# Minibinder design review: an IS116/IS110/IS902 family transposase

The target is an IS116/IS110/IS902 family transposase from Enterobacterales, possibly a single domain of it.

Target sequence: MKTFVGLDVSQKKTSVCVIDHNGNKIRMANVDTHPGVIADYLFSEGFDKSKIGLETGPLCVWLYHSLKSLGLDIDCVHARHVHAALSMQLNKTDQNDAFGIARLVLSGWYKPVHVKSLVNRYGFVRHLRDI

The starting design is an 87-residue helical minibinder: GLEEVADYVVNLYEESKGDEKATRKAAKKAIKRMLKYAKENEGYEEARESYEMLKEMREDVDTSDPEQNMFMMASMLASIEDEKENQ

Here is the predicted structure of the unmutated complex.
């Protein structure tokens, strides 16, 4: 069954929200902000085939490229689109950002952000994959 | 400029990688330079967000993973550059 994941990234912790095709929460988790940790969680829990949403932000380039290289189906979405979607929520008890990102991805009403590669400019971004 | 800051951060990482204490010292230097750069570019949303994260990173630099801190700063530079190029 198709599932959808929202990742709400902070410097140290990432909130993970998994929803089903009907928008019902299946899982909520809080893991360390590291692409290997996030990927291990998703693979071990059986969400490696989910469509994953990641909001733009300072860590987006790092996490997007790392998670995509690990085989995950991930899109980066604009913060303003996530905030608009959250402000339109009728259920005030579900103000969780990871849930909002997951619902945005489920809806398909977003334009994925093109995330440029940094390999030529910063060298060691390529090495994030090899760790 | 961006190229100057990026070169500084990359050189600090390359000179220190493989030695945790050296990488933590490099991260401390890189955080200082990144805070200055982010402040100089505060007209960009990505730079303002990076500035707040860098302040938190500075507070935890003695206990956090210094190599990961270096990679996160590279991501910040890339995100700021993407915003600047799209305006």
């Amino acid at each position: 069954m198709k599932t959808f994941v929202g990742l709400d990234v902070s410097q140290k912790k990432t909130s993970v929200c998994v929803i089903d095709h009907n928008g019902n929460k299946i899982r909520m988790a809080n893991v360390d902000t590291h692409p290997g940790v996030i990927a291990d969680y998703l693979f071990s829990e059986g969400f490696d085939k989910s469509k994953i949403g990641l909001e733009t932000g300072p860590l987006c380039v790092w996490l997007y490229h790392s998670l995509k290289s690990l085989g995950l189906d991930i899109d980066c979405v604009h913060a303003r689109h996530v905030h608009a979607a959250l402000s339109m929520q009728l259920n005030k008890t579900d103000q969780n950002d990871a849930f909002g990102i997951a619902r945005l991805v489920l809806s398909g009403w977003y334009k994925p952000v093109h995330v440029k590669s940094l390999v030529n400019r910063y060298g060691f971004v390529r090495h994030l994959r090899d760790i | 400029g961006l190229e100057e800051v990026a070169d500084y951060v990359v050189n600090l990482y390359e000179e220190s990688k493989g030695d945790e204490k050296a990488t933590r010292k490099a991260a401390k230097k890189a955080i200082k330079r990144m805070l200055k750069y982010a402040k100089e570019n505060e007209g960009y949303e990505e730079a303002r967000e990076s500035y707040e994260m860098l302040k938190e990173m500075r507070e935890d630099v003695d206990t956090s993973d210094p190599e990961q801190n270096m990679f996160m700063m590279a991501s910040m530079l890339a995100s700021i550059e993407d915003e600047k190029e799209n305006q």

The site on the target spans Q11, K12, H34 and P35, the stretch from T56 to W62, and residues from K116 to L128. Structures and changes in binding are all predictions, and none is a measurement. Each candidate makes replacements in the template, the best design so far. Residues belong to the binder unless marked as the target's.

## Helices 3 and 4, from target P58 to F124

The first candidate is K17R/D82E. Loop residue K17 has no steady target contact, while D82, on helix 4, rests against target K116. Prediction places the pair below the template. No reliable pose emerges, so the contacts offer no explanation.

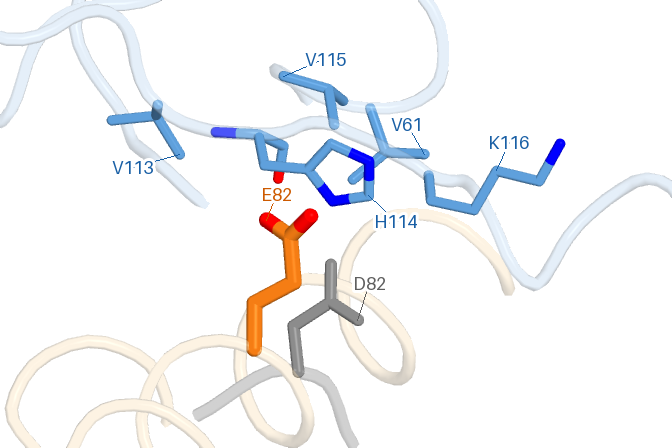
D82E near target V61, H114 and K116, with the old side chain gray, the new one orange and target residues blue. Each close-up shows one of several predicted models, with close polar atoms joined by dashes; the text follows the consensus of the predictions, so the two can differ.

E46A/S50P/M53F alters helix 3, where E46 meets target G57, S50 grazes target P58, and M53 lies against target P58 and L59. My read is a large predicted loss in affinity. The binder has no dependable placement. Proline may disrupt the helix, though the other replacements could also contribute.

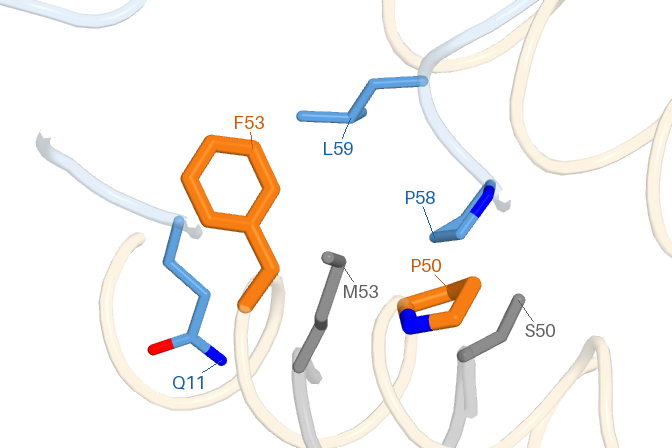
M53F and S50P beside target Q11, P58 and L59.

D82E alone lengthens the acid lying against target K116. Versus the template, it is predicted to bind worse. E82 only brushes target V61 and H114 through K116, and new contacts from E14 to target H127 and M57 to target Q11 do not compensate. In this pose, the extra reach apparently buys no charge pairing.

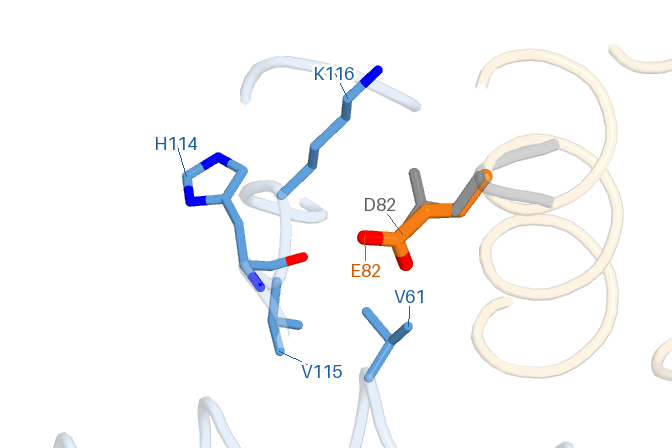
D82E with target V61, H114, V115 and K116.

F71L/L77Y/E85K changes helix 4. F71 contacts target F124, L128 and I131, L77 has no steady partner, and E85 forms a salt bridge with target K116. The modelled interface binds better, and this becomes the template. L71 retains target F124, Y77 stays unengaged, K85 puts like charge near target K116, and E81 loses its salt bridge to target R121. These contacts do not explain the gain.

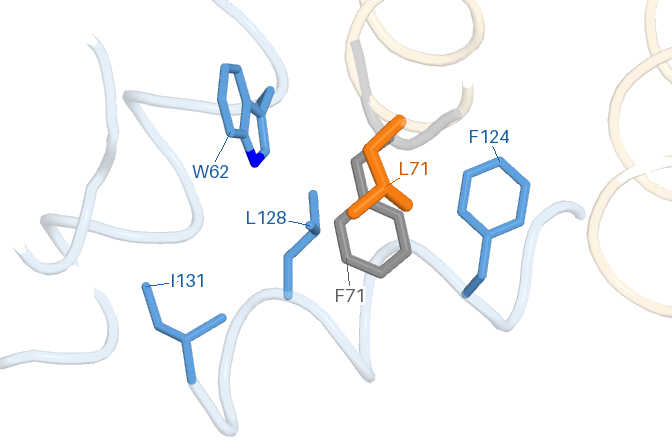
F71L among target W62, F124, L128 and I131.

E45Q/E49R/L71V replaces E45, which has no steady contact, E49 against target P58, and L71 against target F124. Predicted binding is far lower, with no convincing pose. Valine may be too short and suits a helix less well, but the charge changes on helix 3 are equally plausible causes.

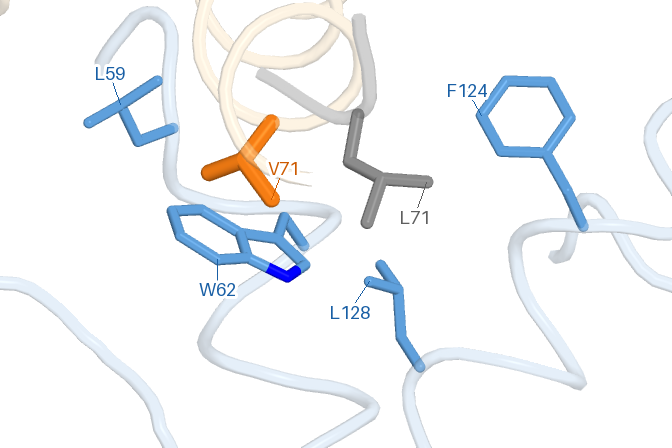
L71V, laid onto the template's pose, with target L59, W62, F124 and L128.

L71M/M76R alters the same contact with target F124, along with M76, which lies against target P58 and shares a backbone hydrogen bond with it. The calculation puts this candidate far below the template. Its placement is uncertain. Arginine may be poorly tolerated against the nonpolar proline ring, although its effect is not isolated.

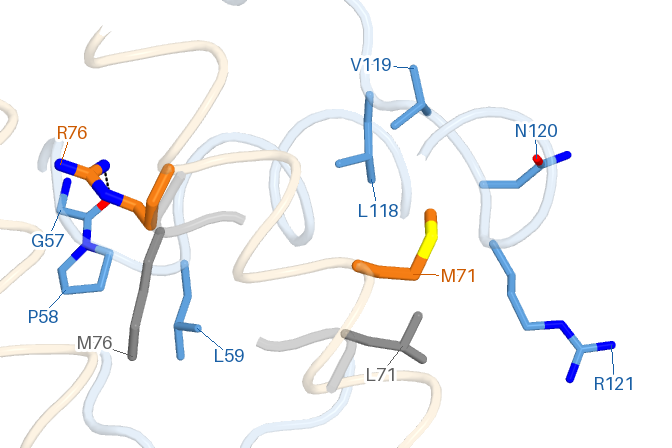
L71M and M76R with target G57, P58, L59, L118 and R121.

## The charged edges and target Q11

E45N/D60V/K85M replaces the unengaged E45, loop residue D60, which bridges to target K12, and K85 near target K116. I read the prediction as a loss in affinity. The pose shifts and M76 reaches target L59, but V60 only grazes target K12, while N45 and M85 have no steady partners. Losing the salt bridge may outweigh any relief of repulsion.

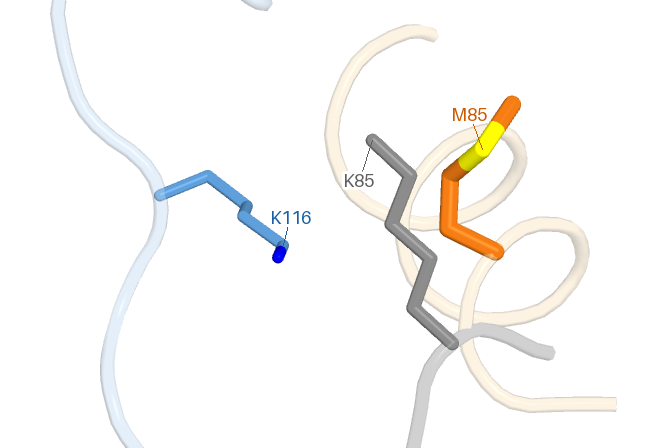
K85M near target K116.

Next comes E3Y/E46L/E49S. In the template, E3 on helix 1 pairs with target R121, E46 touches target G57 and hydrogen-bonds to its backbone, and E49 meets target P58. The candidate is expected to bind far worse. No trustworthy pose results, perhaps because several contacts are disturbed at once.

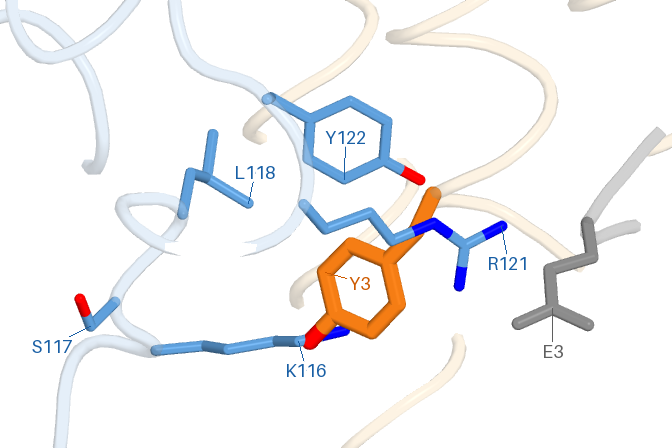
E3Y, laid onto the template's pose, near target K116, L118, R121 and Y122.

K17R/M72K changes the unengaged K17 and helix 4's M72, which sits against target Q11, L59 and W62. The interface is predicted to bind better, and both replacements enter the template. In a shifted pose, K72 keeps target L59 and W62 and hydrogen-bonds to target Q11, including its backbone, while R17 skims target I131. M57 gains target Q11, M76 gains target L59, and Q68 trades a hydrogen bond to target T33 for contact with target H34. Lysine plausibly fits because its hydrocarbon stem packs while its amine donates hydrogen bonds.

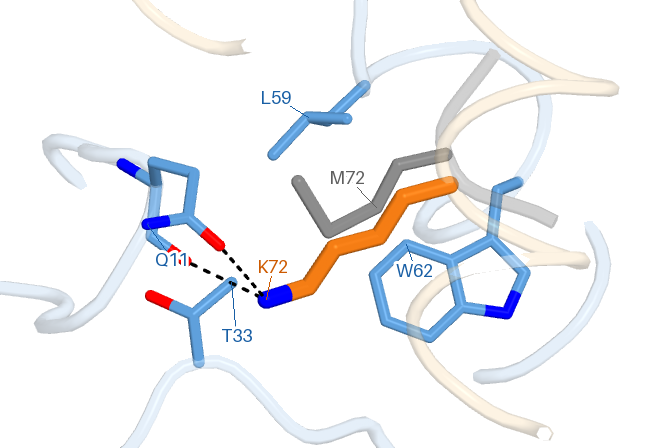
M72K with target Q11, T33, L59 and W62.

In D60T/L71F/D82G, the outgoing D60 bridges to target K12, L71 now rests on target W62, and D82 brushes target V61 and K116. Computed binding is lower. F71 keeps target W62, but T60 only grazes target Q11 and K12, and G82 has no steady contact. S75 gains a hydrogen bond to target V61, while M76 loses target L59 and S79 stops packing against target P58. The missing salt bridge or a glycine-loosened helix could be responsible.

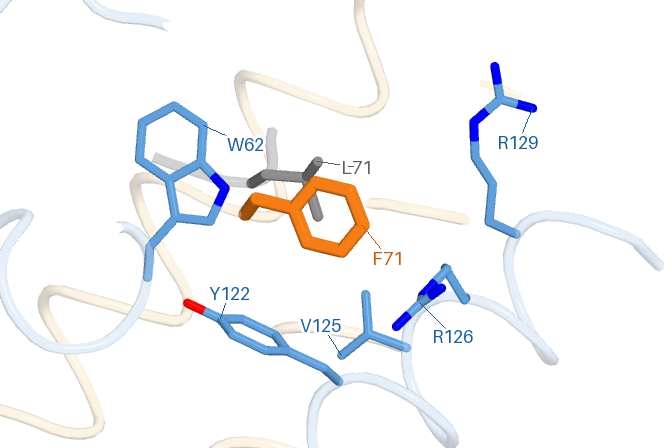
L71F with target W62, Y122, V125, R126 and R129.

## The target's G57–W62 stretch

E46P/E49F/M57L replaces the helix 3 contacts with target G57, P58 and Q11, respectively. Prediction ranks it far below the template, without a credible pose. Proline lacks the amide hydrogen that helical hydrogen bonding uses, so it is a suspect, though not the only one.

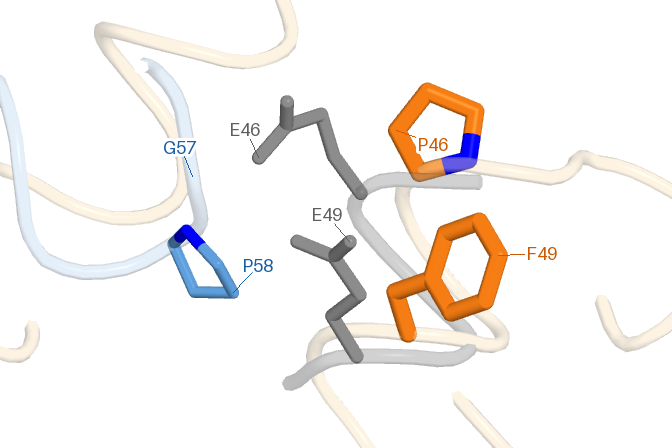
E46P and E49F beside target G57 and P58.

R17Y/K72W exchanges R17, which skims target I131, and K72, which hydrogen-bonds to target Q11 and lies against target L59 and W62. My reading is a steep drop in predicted affinity. The binder finds no reliable position. A rigid indole probably cannot reproduce lysine's slender stem and polar tip, although R17Y may contribute.

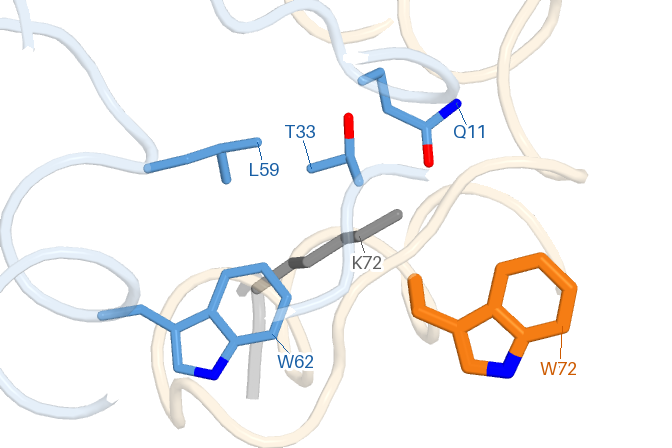
K72W, laid onto the template's pose, with target Q11, T33, L59 and W62.

L71F alone enlarges the side chain resting on target W62. It is predicted to bind about as well as the template, which stays unchanged. The pose shifts, but F71 keeps that contact. Either hydrophobic residue seems adequate here, which points to the other replacements as the problem in D60T/L71F/D82G.

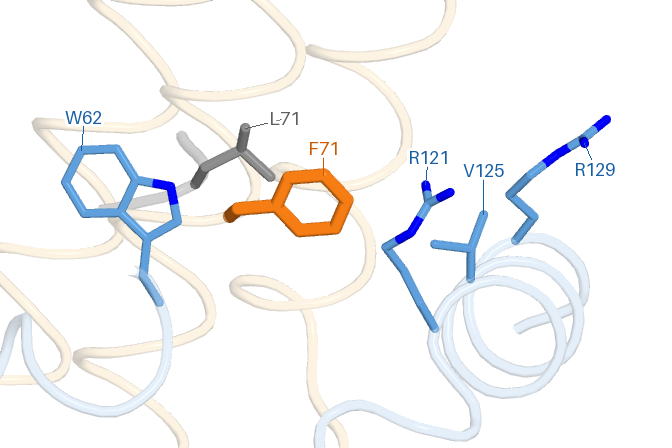
L71F with target W62, R121, V125 and R129.

A6I/E14L/S75A changes two currently unengaged helix 1 residues and S75, which lies against target W62 and hydrogen-bonds to the backbone of target P58 and W62. Its own backbone bonds to target Y122. The modelled interface binds far worse, and no pose is well supported. Losing the serine hydroxyl is a likely cause, but is not tested alone.

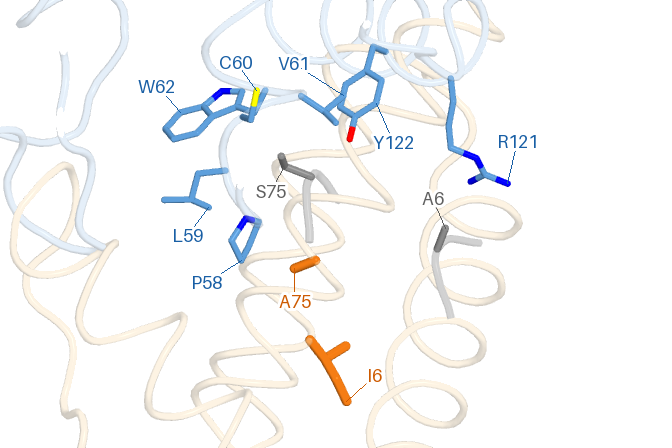
S75A and A6I, laid onto the template's pose, with target P58, V61, W62 and Y122.

## The rim of the site

D82E returns, on a template where D82 only brushes target V61 and K116. Predicted binding is higher, and the replacement is kept. E82 forms a salt bridge with target K116 and E56 hydrogen-bonds to target Q11, although S79 stops packing against target P58. Since this replacement fared worse on the starting design, the intervening changes probably put the lysine within glutamate's reach.

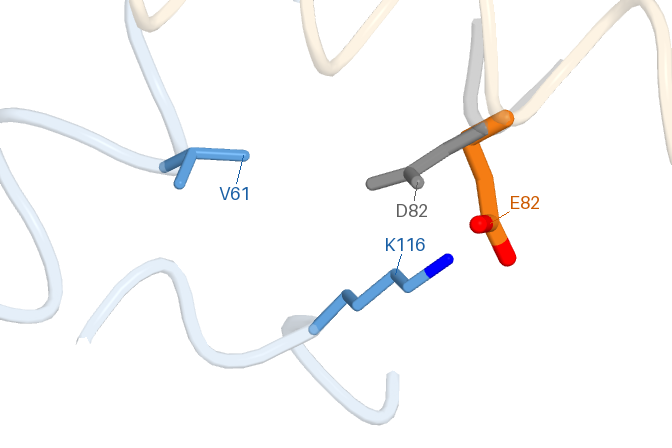
D82E with target V61 and K116.

E46M/A74M/Y77L replaces E46 against target G57, A74 against target Y122, and the unengaged Y77. The calculation places it above the template, and all three carry forward. In a shifted pose, M46 covers target G57 and P58, M74 reaches target F124, and L77 stays unengaged. A78 gains target V61 and S79 bonds to the backbone of target G57, though E56 loses target Q11 and K85 nears the like-charged target R121. Flexible methionines plausibly suit these nonpolar surfaces, but the credit cannot be divided.

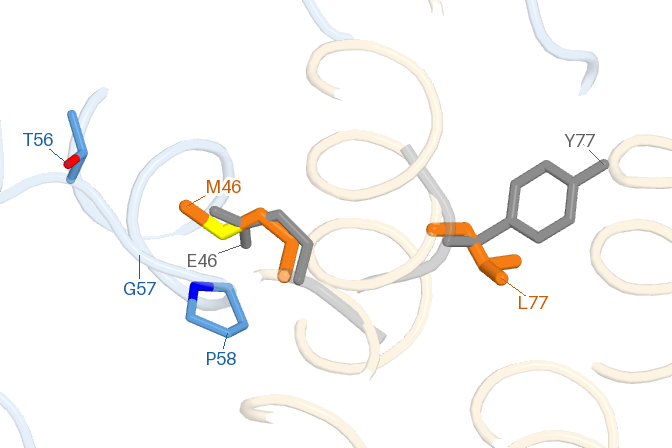
E46M and Y77L with target T56, G57 and P58.

D60W replaces the aspartate paired with target K12. I read this as a predicted loss in affinity. W60 lies against target Q11 and K12, and the pose shifts. A6 gains target Y122 and Y13 bonds to target H127, but M57 loses target Q11, D65 loses target H34, and R17 approaches the like-charged target R126. As with valine and threonine, a neutral residue seems a poor substitute for the salt bridge.

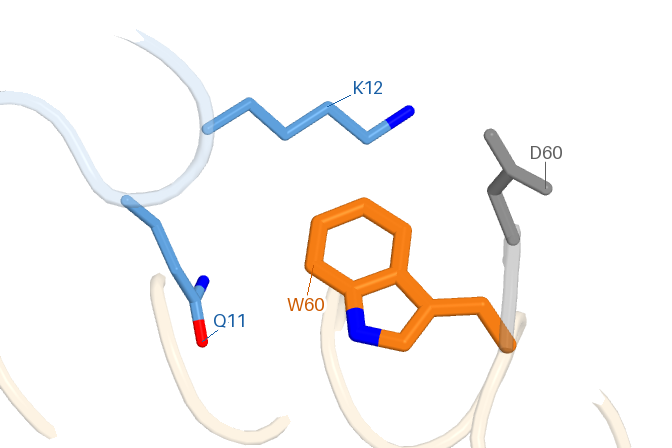
D60W beside target Q11 and K12.

E67D shortens a helix 4 acid that grazes target L128. Modelled binding is about equal, so the template stands. D67 meets target I131 and E3 meets target Y122, apparently to little net effect.

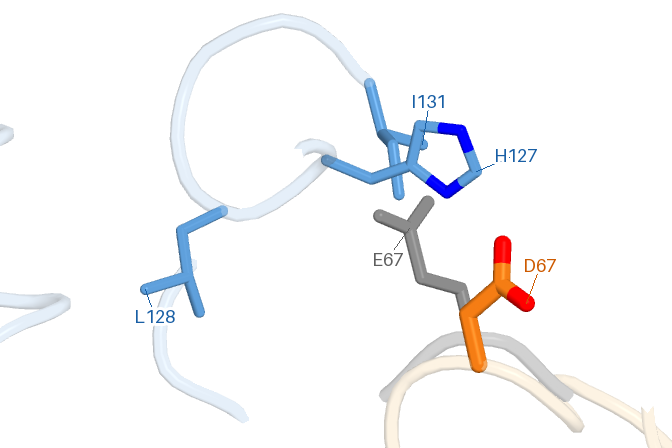
E67D with target H127, L128 and I131.

## What the target wants

The best design is the E46M/A74M/Y77L candidate: GLEEVADYVVNLYEESRGDEKATRKAAKKAIKRMLKYAKENEGYEMARESYEMLKEMREDVDTSDPEQNMLKMMSMLASIEEEKKNQ

It differs from the start by K17R/E46M/F71L/M72K/A74M/D82E/E85K, has a confidently modelled interface, and is predicted to bind far better.

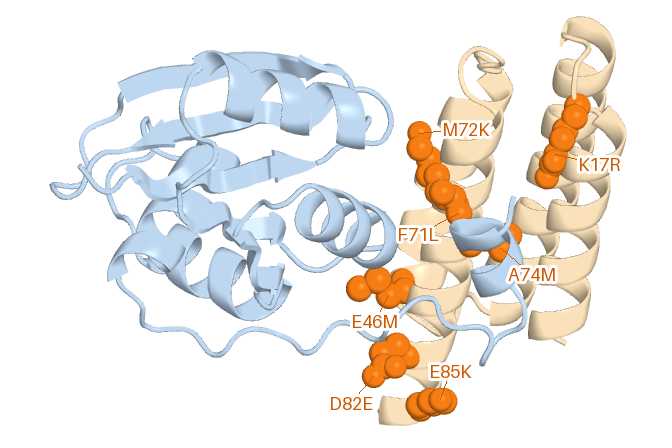
The whole final complex, with the target pale blue, the binder pale orange and side chains that differ from the start as orange spheres.

The predictions favor helix 4 lying along target G57–W62. Small hydroxyl residues, S75 and S79, hydrogen-bond to that backbone, while L71, M74, M76 and A78 supply nonpolar contact with target L59, V61, W62, F124 and L128. Position 71 also accepts phenylalanine. Position 72 appears to suit a slender chain with a polar tip for target Q11.

On helix 3, the favored arrangement sets M46, E49 and M53 against target P58, with M57 at target Q11. At the edges, D65 and Q68 meet target H34, and acids face basic residues: D7 pairs with target R126 and D60 with target K12. Glutamate at 82 helps only in some contexts, and its bridge to target K116 is not evident in the final model. K85 remains near like charges, with no benefit shown on its own.

The predictions argue against a neutral residue at 60. More tentatively, because these came with other replacements, they disfavor proline in helix 3, replacing E49, tryptophan at 72, arginine at 76 and removing the hydroxyl at 75.